A tyrosine sits in the middle of a largely helical site on this target, a DUF6154 family protein from Bacillaceae, with hydrophobic side chains nearby and acidic ones around the edges. Our starting design is a 92-residue minibinder that lays its first helix across this surface.

Target sequence: MKLVEELYDMYKDHITGDEEDAFIIIEGVLSELSDKDLKTIFNQASCKERYSILLHYLYHEFISLAAEKGLGTTNNEDDQISKNLH

Starting binder sequence: SDAATANLIINAGLNAAFPVMLELEIRKIKKAGGSVSKEEAKEIVKDVVKALKKKIKEVRKELEKNYPQLLDKLDKSEKKMEKKVKDYLDSL

Co-folded model of the target and the binder:
């Protein structure tokens, strides 16, 4: 995706390369985007990219709902954490 | 890159850049075992603003050549950055 390449080039001198750096960048960027900007990104994405976005989001939403209803696949510690996410 | 992509790069890249670059630089120091005093935070801000102004200058040259209709948007983004810088420095 061209946007991600441009973001990498912008921030590459300021990162150490771990996952938290990527999260800080992407979360910060998304917080500045309007709904119109988000629609533009989604419309410019390839079909494969749109499929991947929806798969990831819907999968995690389903898992979160299942944990909320007490049907998760986690151990007892995760079950207690899930209760606190309501 | 077309004009919609250039507009997204300004919105996504430059509007977020000060708080994001600041957080990344502070994180480097904390990962190395340091702490960030008010004086060190001011020095980090100076360095981030210098780097970001260099990026804005590069983006301006690209917009003048390819997308001059976005120059006003770039100017607004730079003013927004300056406000975010001032607000952070005032909060220290």
């Amino acid at each position: 995706m061209k946007l991600v390449e441009e973001l990498y080039d912008m921030y590459k001198d300021h990162i150490t390369g771990d996952e938290e750096d990527a999260f800080i960048i992407i979360e910060g960027v998304l917080s500045e985007l309007s709904d119109k900007d988000l629609k533009t990104i989604f419309n410019q994405a390839s079909c494969k990219e749109r499929y991947s976005i929806l798969l990831h989001y819907l999968y995690h939403e389903f898992i979160s709902l299942a944990a909320e209803k007490g049907l998760g696949t986690t151990n007892n510690e995760d079950d207690q954490i899930s209760k606190n996410l309501h | 890159s077309d004009a919609a992509t250039a507009n997204l790069i300004i919105n996504a890249g430059l509007n977020a850049a000060f708080p994001v670059m600041l957080e990344l630089e502070i994180r480097k120091i904390k990962k190395a075992g340091g702490s960030v005093s008010k004086e060190e935070a001011k020095e980090i801000v100076k360095d981030v603003v210098k780097a970001l102004k260099k990026k804005i200058k590069e983006v301006r040259k690209e917009l003048e050549k390819n997308y001059p209709q976005l120059l006003d948007k770039l100017d607004k983004s730079e003013k927004k950055m300056e406000k975010k810088v001032k607000d952070y420095l005032d909060s220290l």

All structures and effects on binding here come from computation, not measurement. Each trial makes one change to the binder and compares it with the reference, the best design up to that point.

## Trial 1: Leu24→Ile

What happens if Leu24→Ile moves the branch point of a side chain in the binder's first helix?

Result: The modelled interaction gets weaker. Leucine lies against the target's His14, Ile15, Asp21, Ile24 and Ile25, whereas isoleucine keeps only Asp21 and Ile25. Nearby, binder Lys28 also loses some packing. Branching close to the backbone probably leaves less reach across this patch, so leucine stays.

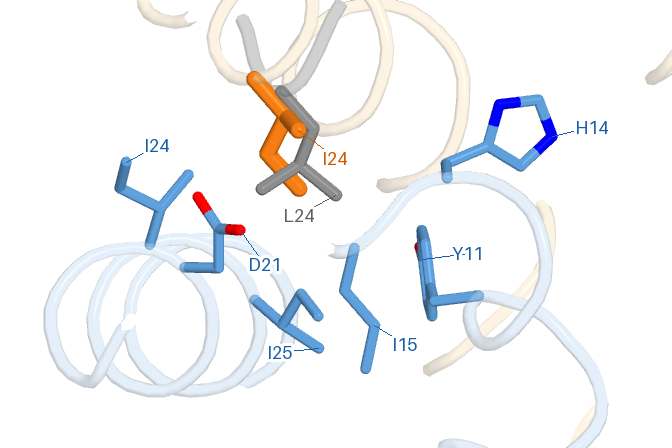
Leu24→Ile near target His14, Ile15, Asp21, Ile24 and Ile25, with the old side chain gray, the new one orange and target residues blue. The close-ups each come from a single predicted structure, whose polar contacts are dashed; only those that persist from model to model count as bonds in the text.

## Trial 2: Ala4→Asn

Near the start of the same helix, what does the polar amide of Ala4→Asn do?

Result: The prediction is about level. Alanine only grazes the target's Gln44, and asparagine does no more. An amide can form hydrogen bonds, but this one finds no steady partner across the interface. We keep alanine.

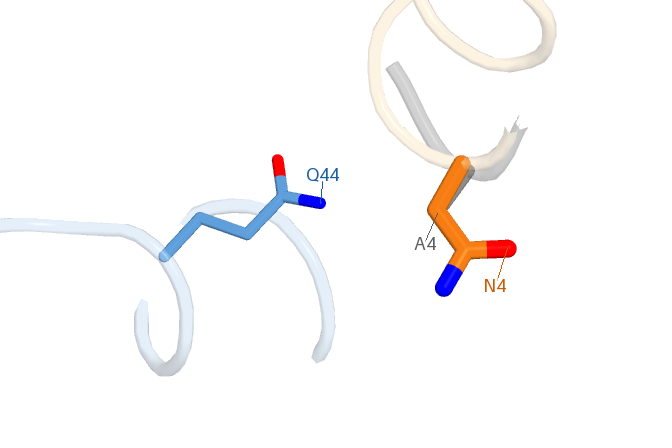
Ala4→Asn beside target Gln44.

## Trial 3: Leu14→Met

How does Leu14→Met fare, exchanging a branched hydrophobic side chain for a flexible one?

Result: The modelled interface holds steady. Both residues rest against the target's Met10, which suggests that either shape supplies adequate nonpolar contact. The reference keeps leucine.

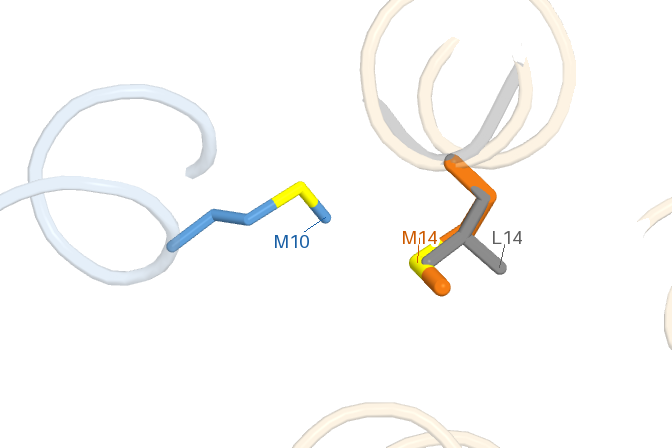
Leu14→Met beside target Met10.

## Trial 4: Asn11→Ala

What follows when Asn11→Ala trims an amide from the first helix?

Result: Expected affinity hardly moves. Asparagine hydrogen-bonds to the target's Asp37, while alanine merely brushes Asp37 and Glu32. Binder Ala12 gains contact with target Val29, which may compensate, or the bond may be worth little when water competes for it. Asparagine remains.

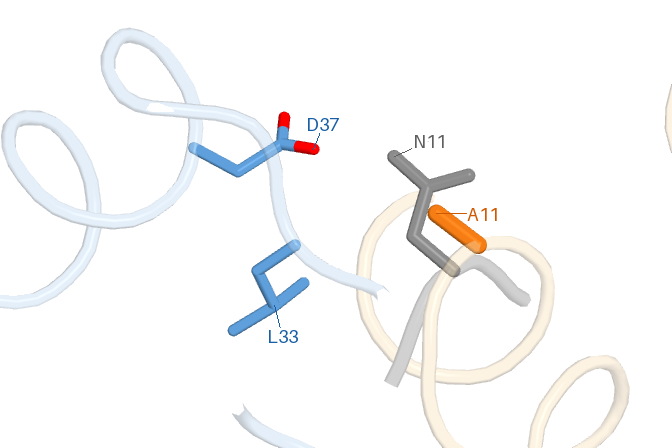
Asn11→Ala near target Leu33 and Asp37.

## Trial 5: Ala12→Tyr

One position along, how does the interface take the aromatic ring of Ala12→Tyr?

Result: This design comes out behind in the prediction. Alanine lightly touches the target's Leu3, Leu7, Tyr11, Val29 and Leu33; tyrosine presses against Leu3, Leu33, Asp37 and Ile41. Meanwhile binder Leu8 loses target Asp37 and Ile41, and binder Asn11 loses its hydrogen bond. The ring seems to win its contacts by displacing its neighbours, and it is not kept.

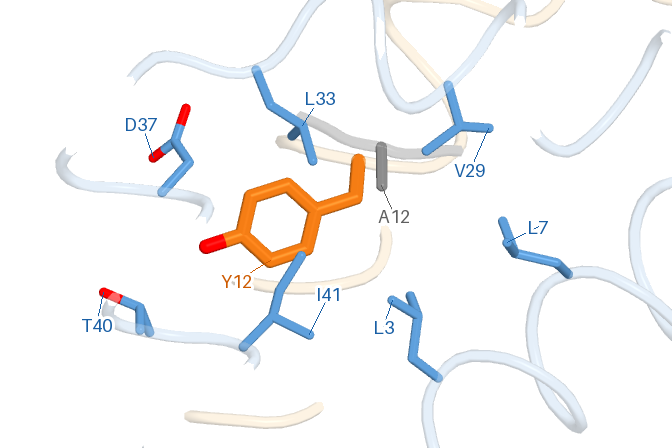
Ala12→Tyr among target Leu3, Leu7, Val29, Leu33, Asp37 and Ile41.

## Trial 6: Met21→Tyr

And how does a tyrosine fare farther along the helix, with Met21→Tyr?

Result: The modelled interaction gets stronger. Like methionine, tyrosine nestles against the target's Tyr11 and His14, but it adds a hydrogen bond to the backbone of target Met10. Binder Ala17 also gains a backbone hydrogen bond to target Tyr11, and binder Ala12 settles against target Val29 and Leu33, although some packing elsewhere is lost. A rigid ring tipped with a hydroxyl plausibly suits a spot that offers both aromatic neighbours and a backbone partner. This becomes the reference.

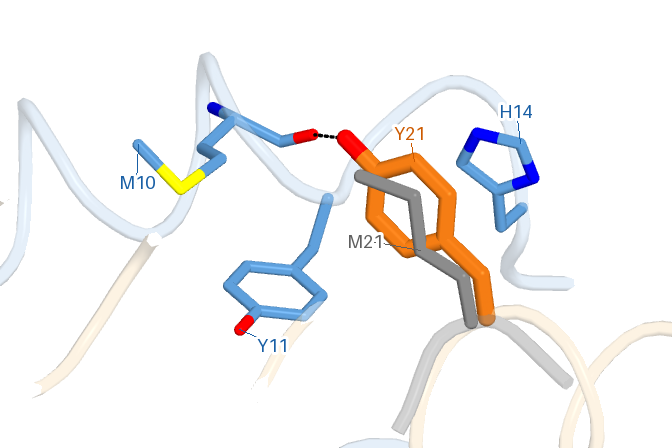
Met21→Tyr with target Met10, Tyr11 and His14.

## Trial 7: Leu24→Phe

A turn farther on, what does Leu24→Phe bring?

Result: The two designs finish roughly even in the prediction. Phenylalanine keeps leucine's contacts with the target's His14, Asp21, Ile24 and Ile25 and adds Ile15 and Thr16. However, binder Arg27 loses its salt bridges to target Asp18 and Asp21. The gains and losses may cancel, and leucine stays.

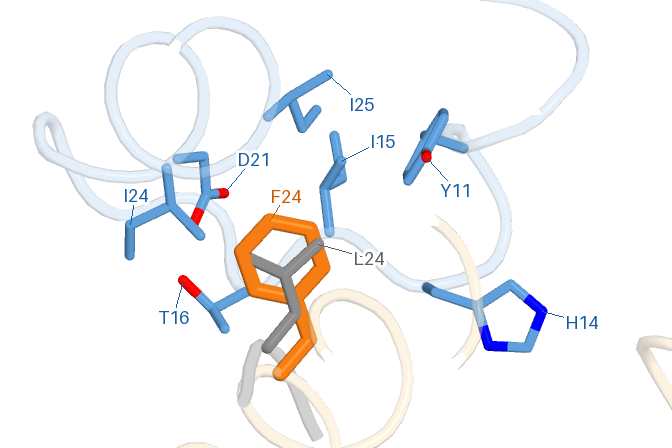
Leu24→Phe among target His14, Ile15, Thr16, Asp21, Ile24 and Ile25.

## Trial 8: Gly13→Met

What if Gly13→Met puts a side chain where the first helix has none?

Result: The modelled interface deteriorates. Methionine preserves glycine's backbone hydrogen bond to the target's Tyr11 and adds contact with Glu6, Leu7 and Met10. Yet binder Ala12 loses target Val29 and Leu33, and binder Ala17 loses its bond to Tyr11. The added bulk probably disturbs the close seating of the helix, so we keep glycine.

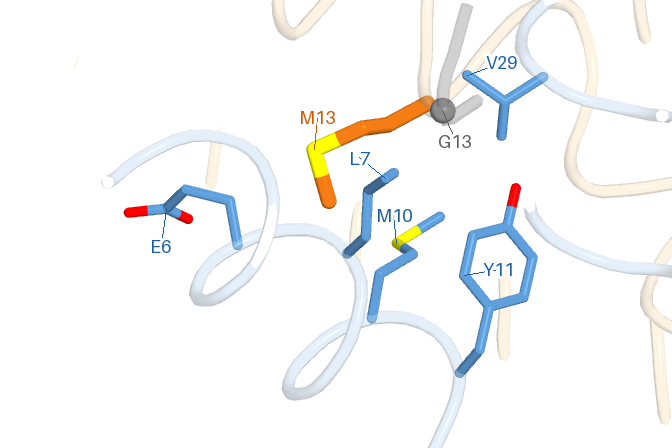
Gly13→Met near target Glu6, Leu7, Met10 and Tyr11.

## Trial 9: Ala12→Glu

How does position 12 respond to a negative charge, Ala12→Glu?

Result: The change is expected to reduce affinity sharply. Glutamate retains alanine's contacts with the target's Val29 and Leu33 and reaches Leu3 too, so lost packing is not the explanation. More likely, a carboxylate is costly to bury among hydrophobic side chains with no positive partner. The reference is unchanged.

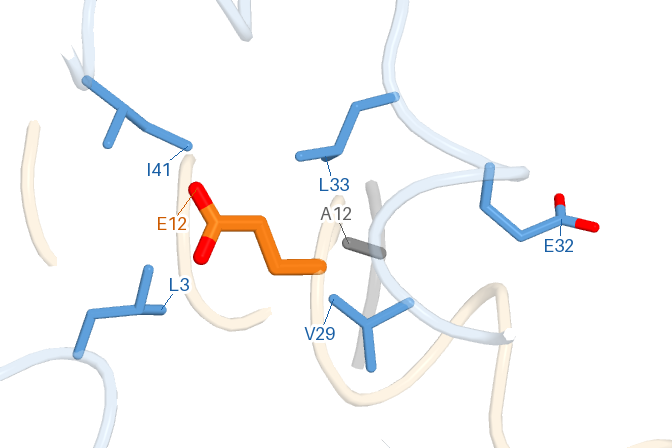
Ala12→Glu near target Leu3, Val29, Glu32 and Leu33.

## Trial 10: Ala16→Leu

What about a larger nonpolar residue on the next turn, Ala16→Leu?

Result: The design falls far behind in the prediction. Alanine sits against the target's Val29, whereas leucine meets Gly28 and Glu32. Target Glu32 loses both its contact with binder Asn15 and its salt bridge with binder Lys84, and the bond from binder Ala17 to target Tyr11 disappears. Leucine appears to wedge into a space suited to a methyl group. Alanine stays.

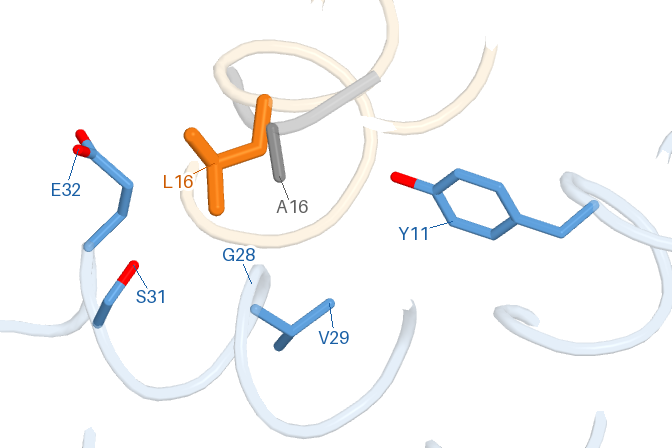
Ala16→Leu near target Tyr11, Gly28, Val29 and Glu32.

## Trial 11: Thr5→Asn

Back near the binder's N-terminus, what comes of swapping polar groups with Thr5→Asn?

Result: There is little difference by the score. Threonine touches the target's Lys2 and hydrogen-bonds to Gln44, while asparagine only skims Gln44. Far along the helix, binder Arg27 and Lys31 gain hydrogen bonds to target Thr16. Either these compensate or the threonine's contacts count for little. Threonine is retained.

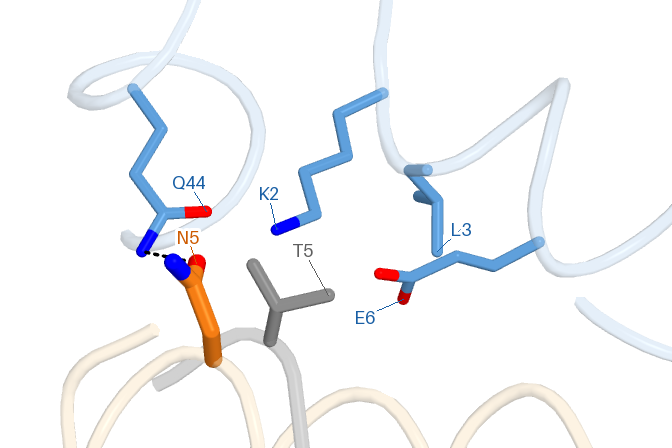
Thr5→Asn near target Lys2, Leu3, Glu6 and Gln44.

## Trial 12: Ala12→Gly

What happens when Ala12→Gly removes the side chain altogether?

Result: The change is expected to enhance affinity. Alanine rests against the target's Val29 and Leu33, while glycine has only glancing contact with these, Tyr11 and Glu32. No new contact explains the gain, and glycine usually costs helix stability. Since tyrosine and glutamate both fare worse than alanine, a reasonable inference is that the helix sits best with minimal bulk here. This is the new reference.

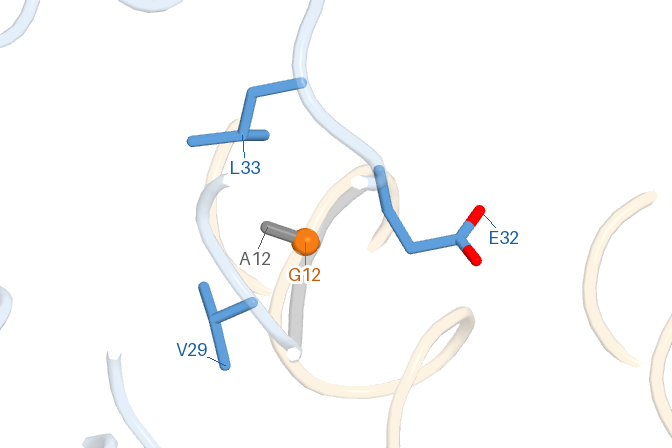
Ala12→Gly facing target Val29, Glu32 and Leu33.

## Trial 13: Lys84→Arg

In the binder's third helix, what is the effect of exchanging positive groups with Lys84→Arg?

Result: The modelled interaction is about as strong as before. Both residues form a salt bridge with the target's Glu32, so either positive group seems to serve. New salt bridges from binder Asp2 to target Lys2 and binder Lys80 to target Glu32 bring no clear benefit. Lysine stays.

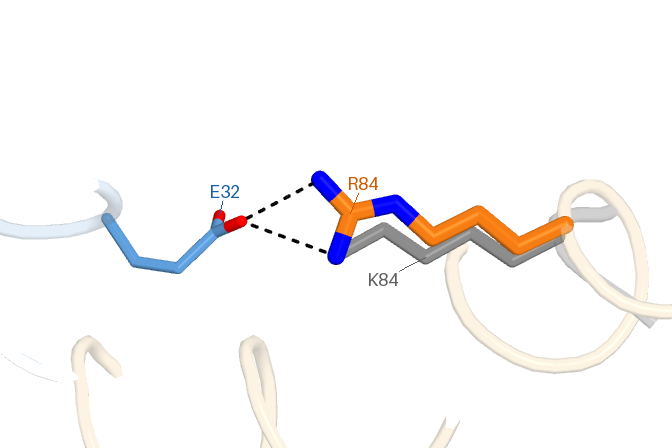
Lys84→Arg beside target Glu32.

## Trial 14: Lys55→Asn

In the second helix, what does the shorter, neutral side chain of Lys55→Asn do?

Result: Predicted affinity is essentially unchanged. Lysine lies along the target's Met10, which asparagine scarcely reaches. That contact appears dispensable, perhaps because binder Leu14 also covers Met10. The change is not carried forward.

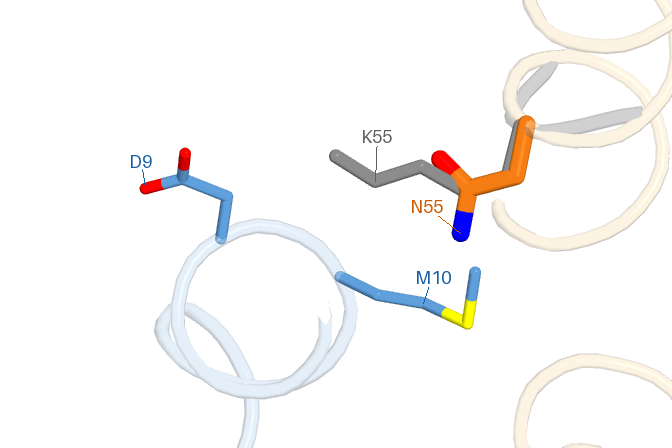
Lys55→Asn near target Asp9 and Met10.

## Trial 15: Leu63→Ala

Later in the second helix, what follows from shrinking a hydrophobic residue with Leu63→Ala?

Result: Neither design pulls ahead in the prediction. Both side chains lack lasting contact with the target, so there is no direct interaction to lose. This says little about the binder's own stability. We keep leucine.

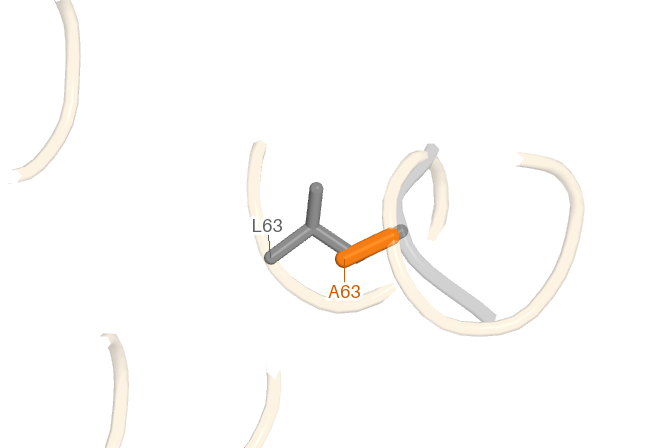
Leu63→Ala, with no target residue close enough to be drawn.

## Trial 16: Glu39→Lys

How does a charge reversal in the second helix, Glu39→Lys, play out?

Result: The modelled interface is no better or worse. Neither residue engages the target, and the charge is probably too distant to matter. A salt bridge appears between binder Lys80 and target Glu32, again without clear benefit. Glutamate remains.

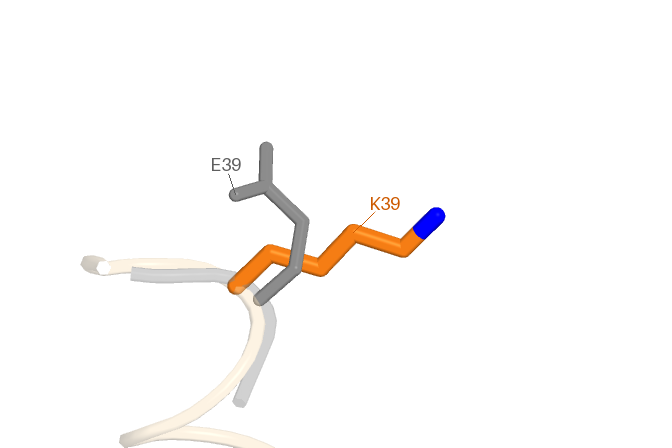
Glu39→Lys, with no target residue near enough to show.

## Trial 17: Leu24→Met

What does an unbranched chain do at position 24, with Leu24→Met?

Result: It is on a par with the reference by the score. Methionine keeps the target's His14, Asp21 and Ile25, gives up Ile24, and adds Ile15 and Thr16. As with phenylalanine, binder Arg27 loses its bridges to target Asp18 and Asp21. Leucine, phenylalanine and methionine all reach His14 while isoleucine does not, which may explain the pattern here. Leucine stays.

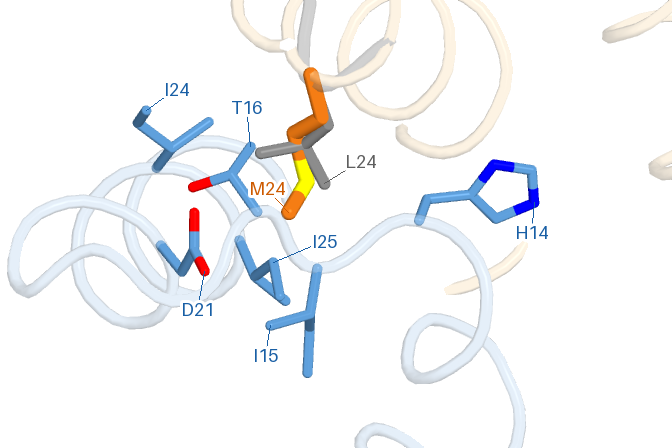
Leu24→Met among target His14, Ile15, Thr16, Asp21, Ile24 and Ile25.

## Trial 18: Asp2→Ser

At the tip of the first helix, what comes of removing a charge with Asp2→Ser?

Result: Expected affinity stays much the same. Aspartate has no persistent partner on the target, and serine just brushes Gln44. The position seems too peripheral to contribute much, and aspartate is retained.

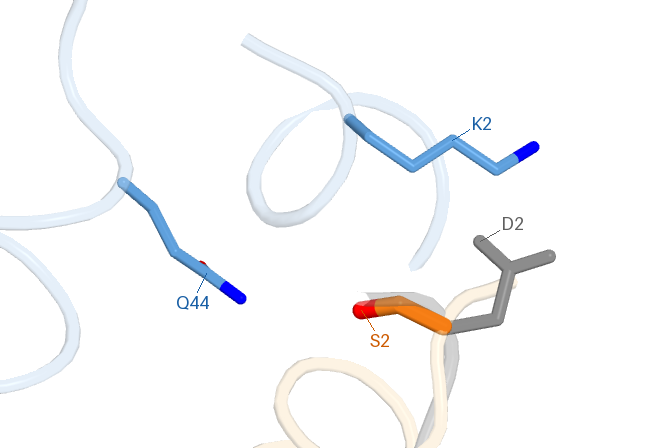
Asp2→Ser near target Lys2 and Gln44.

## The resulting design

The best design overall is the one from trial 12, carrying Met21→Tyr and Ala12→Gly. It is far superior to the start by the score, and its interface is predicted with confidence.

Final binder sequence: SDAATANLIINGGLNAAFPVYLELEIRKIKKAGGSVSKEEAKEIVKDVVKALKKKIKEVRKELEKNYPQLLDKLDKSEKKMEKKVKDYLDSL

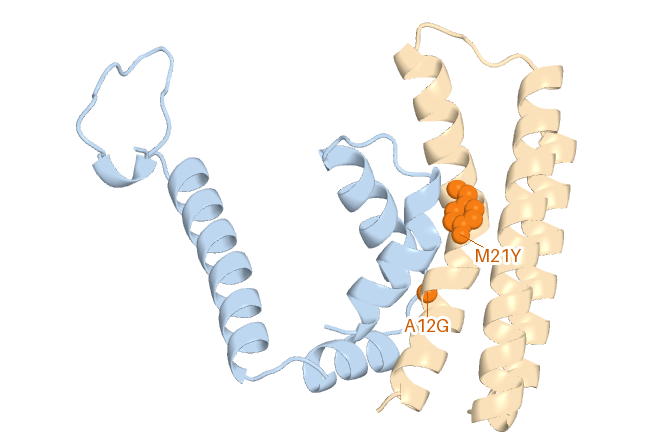
The whole final complex, with the target pale blue, the binder pale orange and the side chains that differ from the start as orange spheres.

## What does this target want?

The predictions favor a helix that lies close against the target's Tyr11, Val29 and Leu33. That means very small residues on the binder's inward face: glycine at 12 and 13 and alanine at 16, with the backbone at 13 and 17 hydrogen-bonding to Tyr11.

Larger side chains belong beyond this stretch. Binder position 21 favors tyrosine, which meets target Tyr11 and His14 and bonds to the Met10 backbone. Position 24 accepts leucine, phenylalanine or methionine, each spanning from target His14 to Ile25.

Around this core, binder Leu8, Ile9 and Val20 supply nonpolar contact, while Arg27 and Lys31 pair with the target's acidic patch of Asp18, Glu20 and Asp21, though these positions go untested. Lysine or arginine at binder position 84 suits target Glu32, and positions 2, 4, 5, 11, 14, 39, 55 and 63 tolerate the changes tried.

The predictions argue against isoleucine at 24, added bulk at 12, 13 or 16, and especially glutamate at 12 or leucine at 16. On this surface, a side chain that gains contacts of its own can cost its neighbours theirs.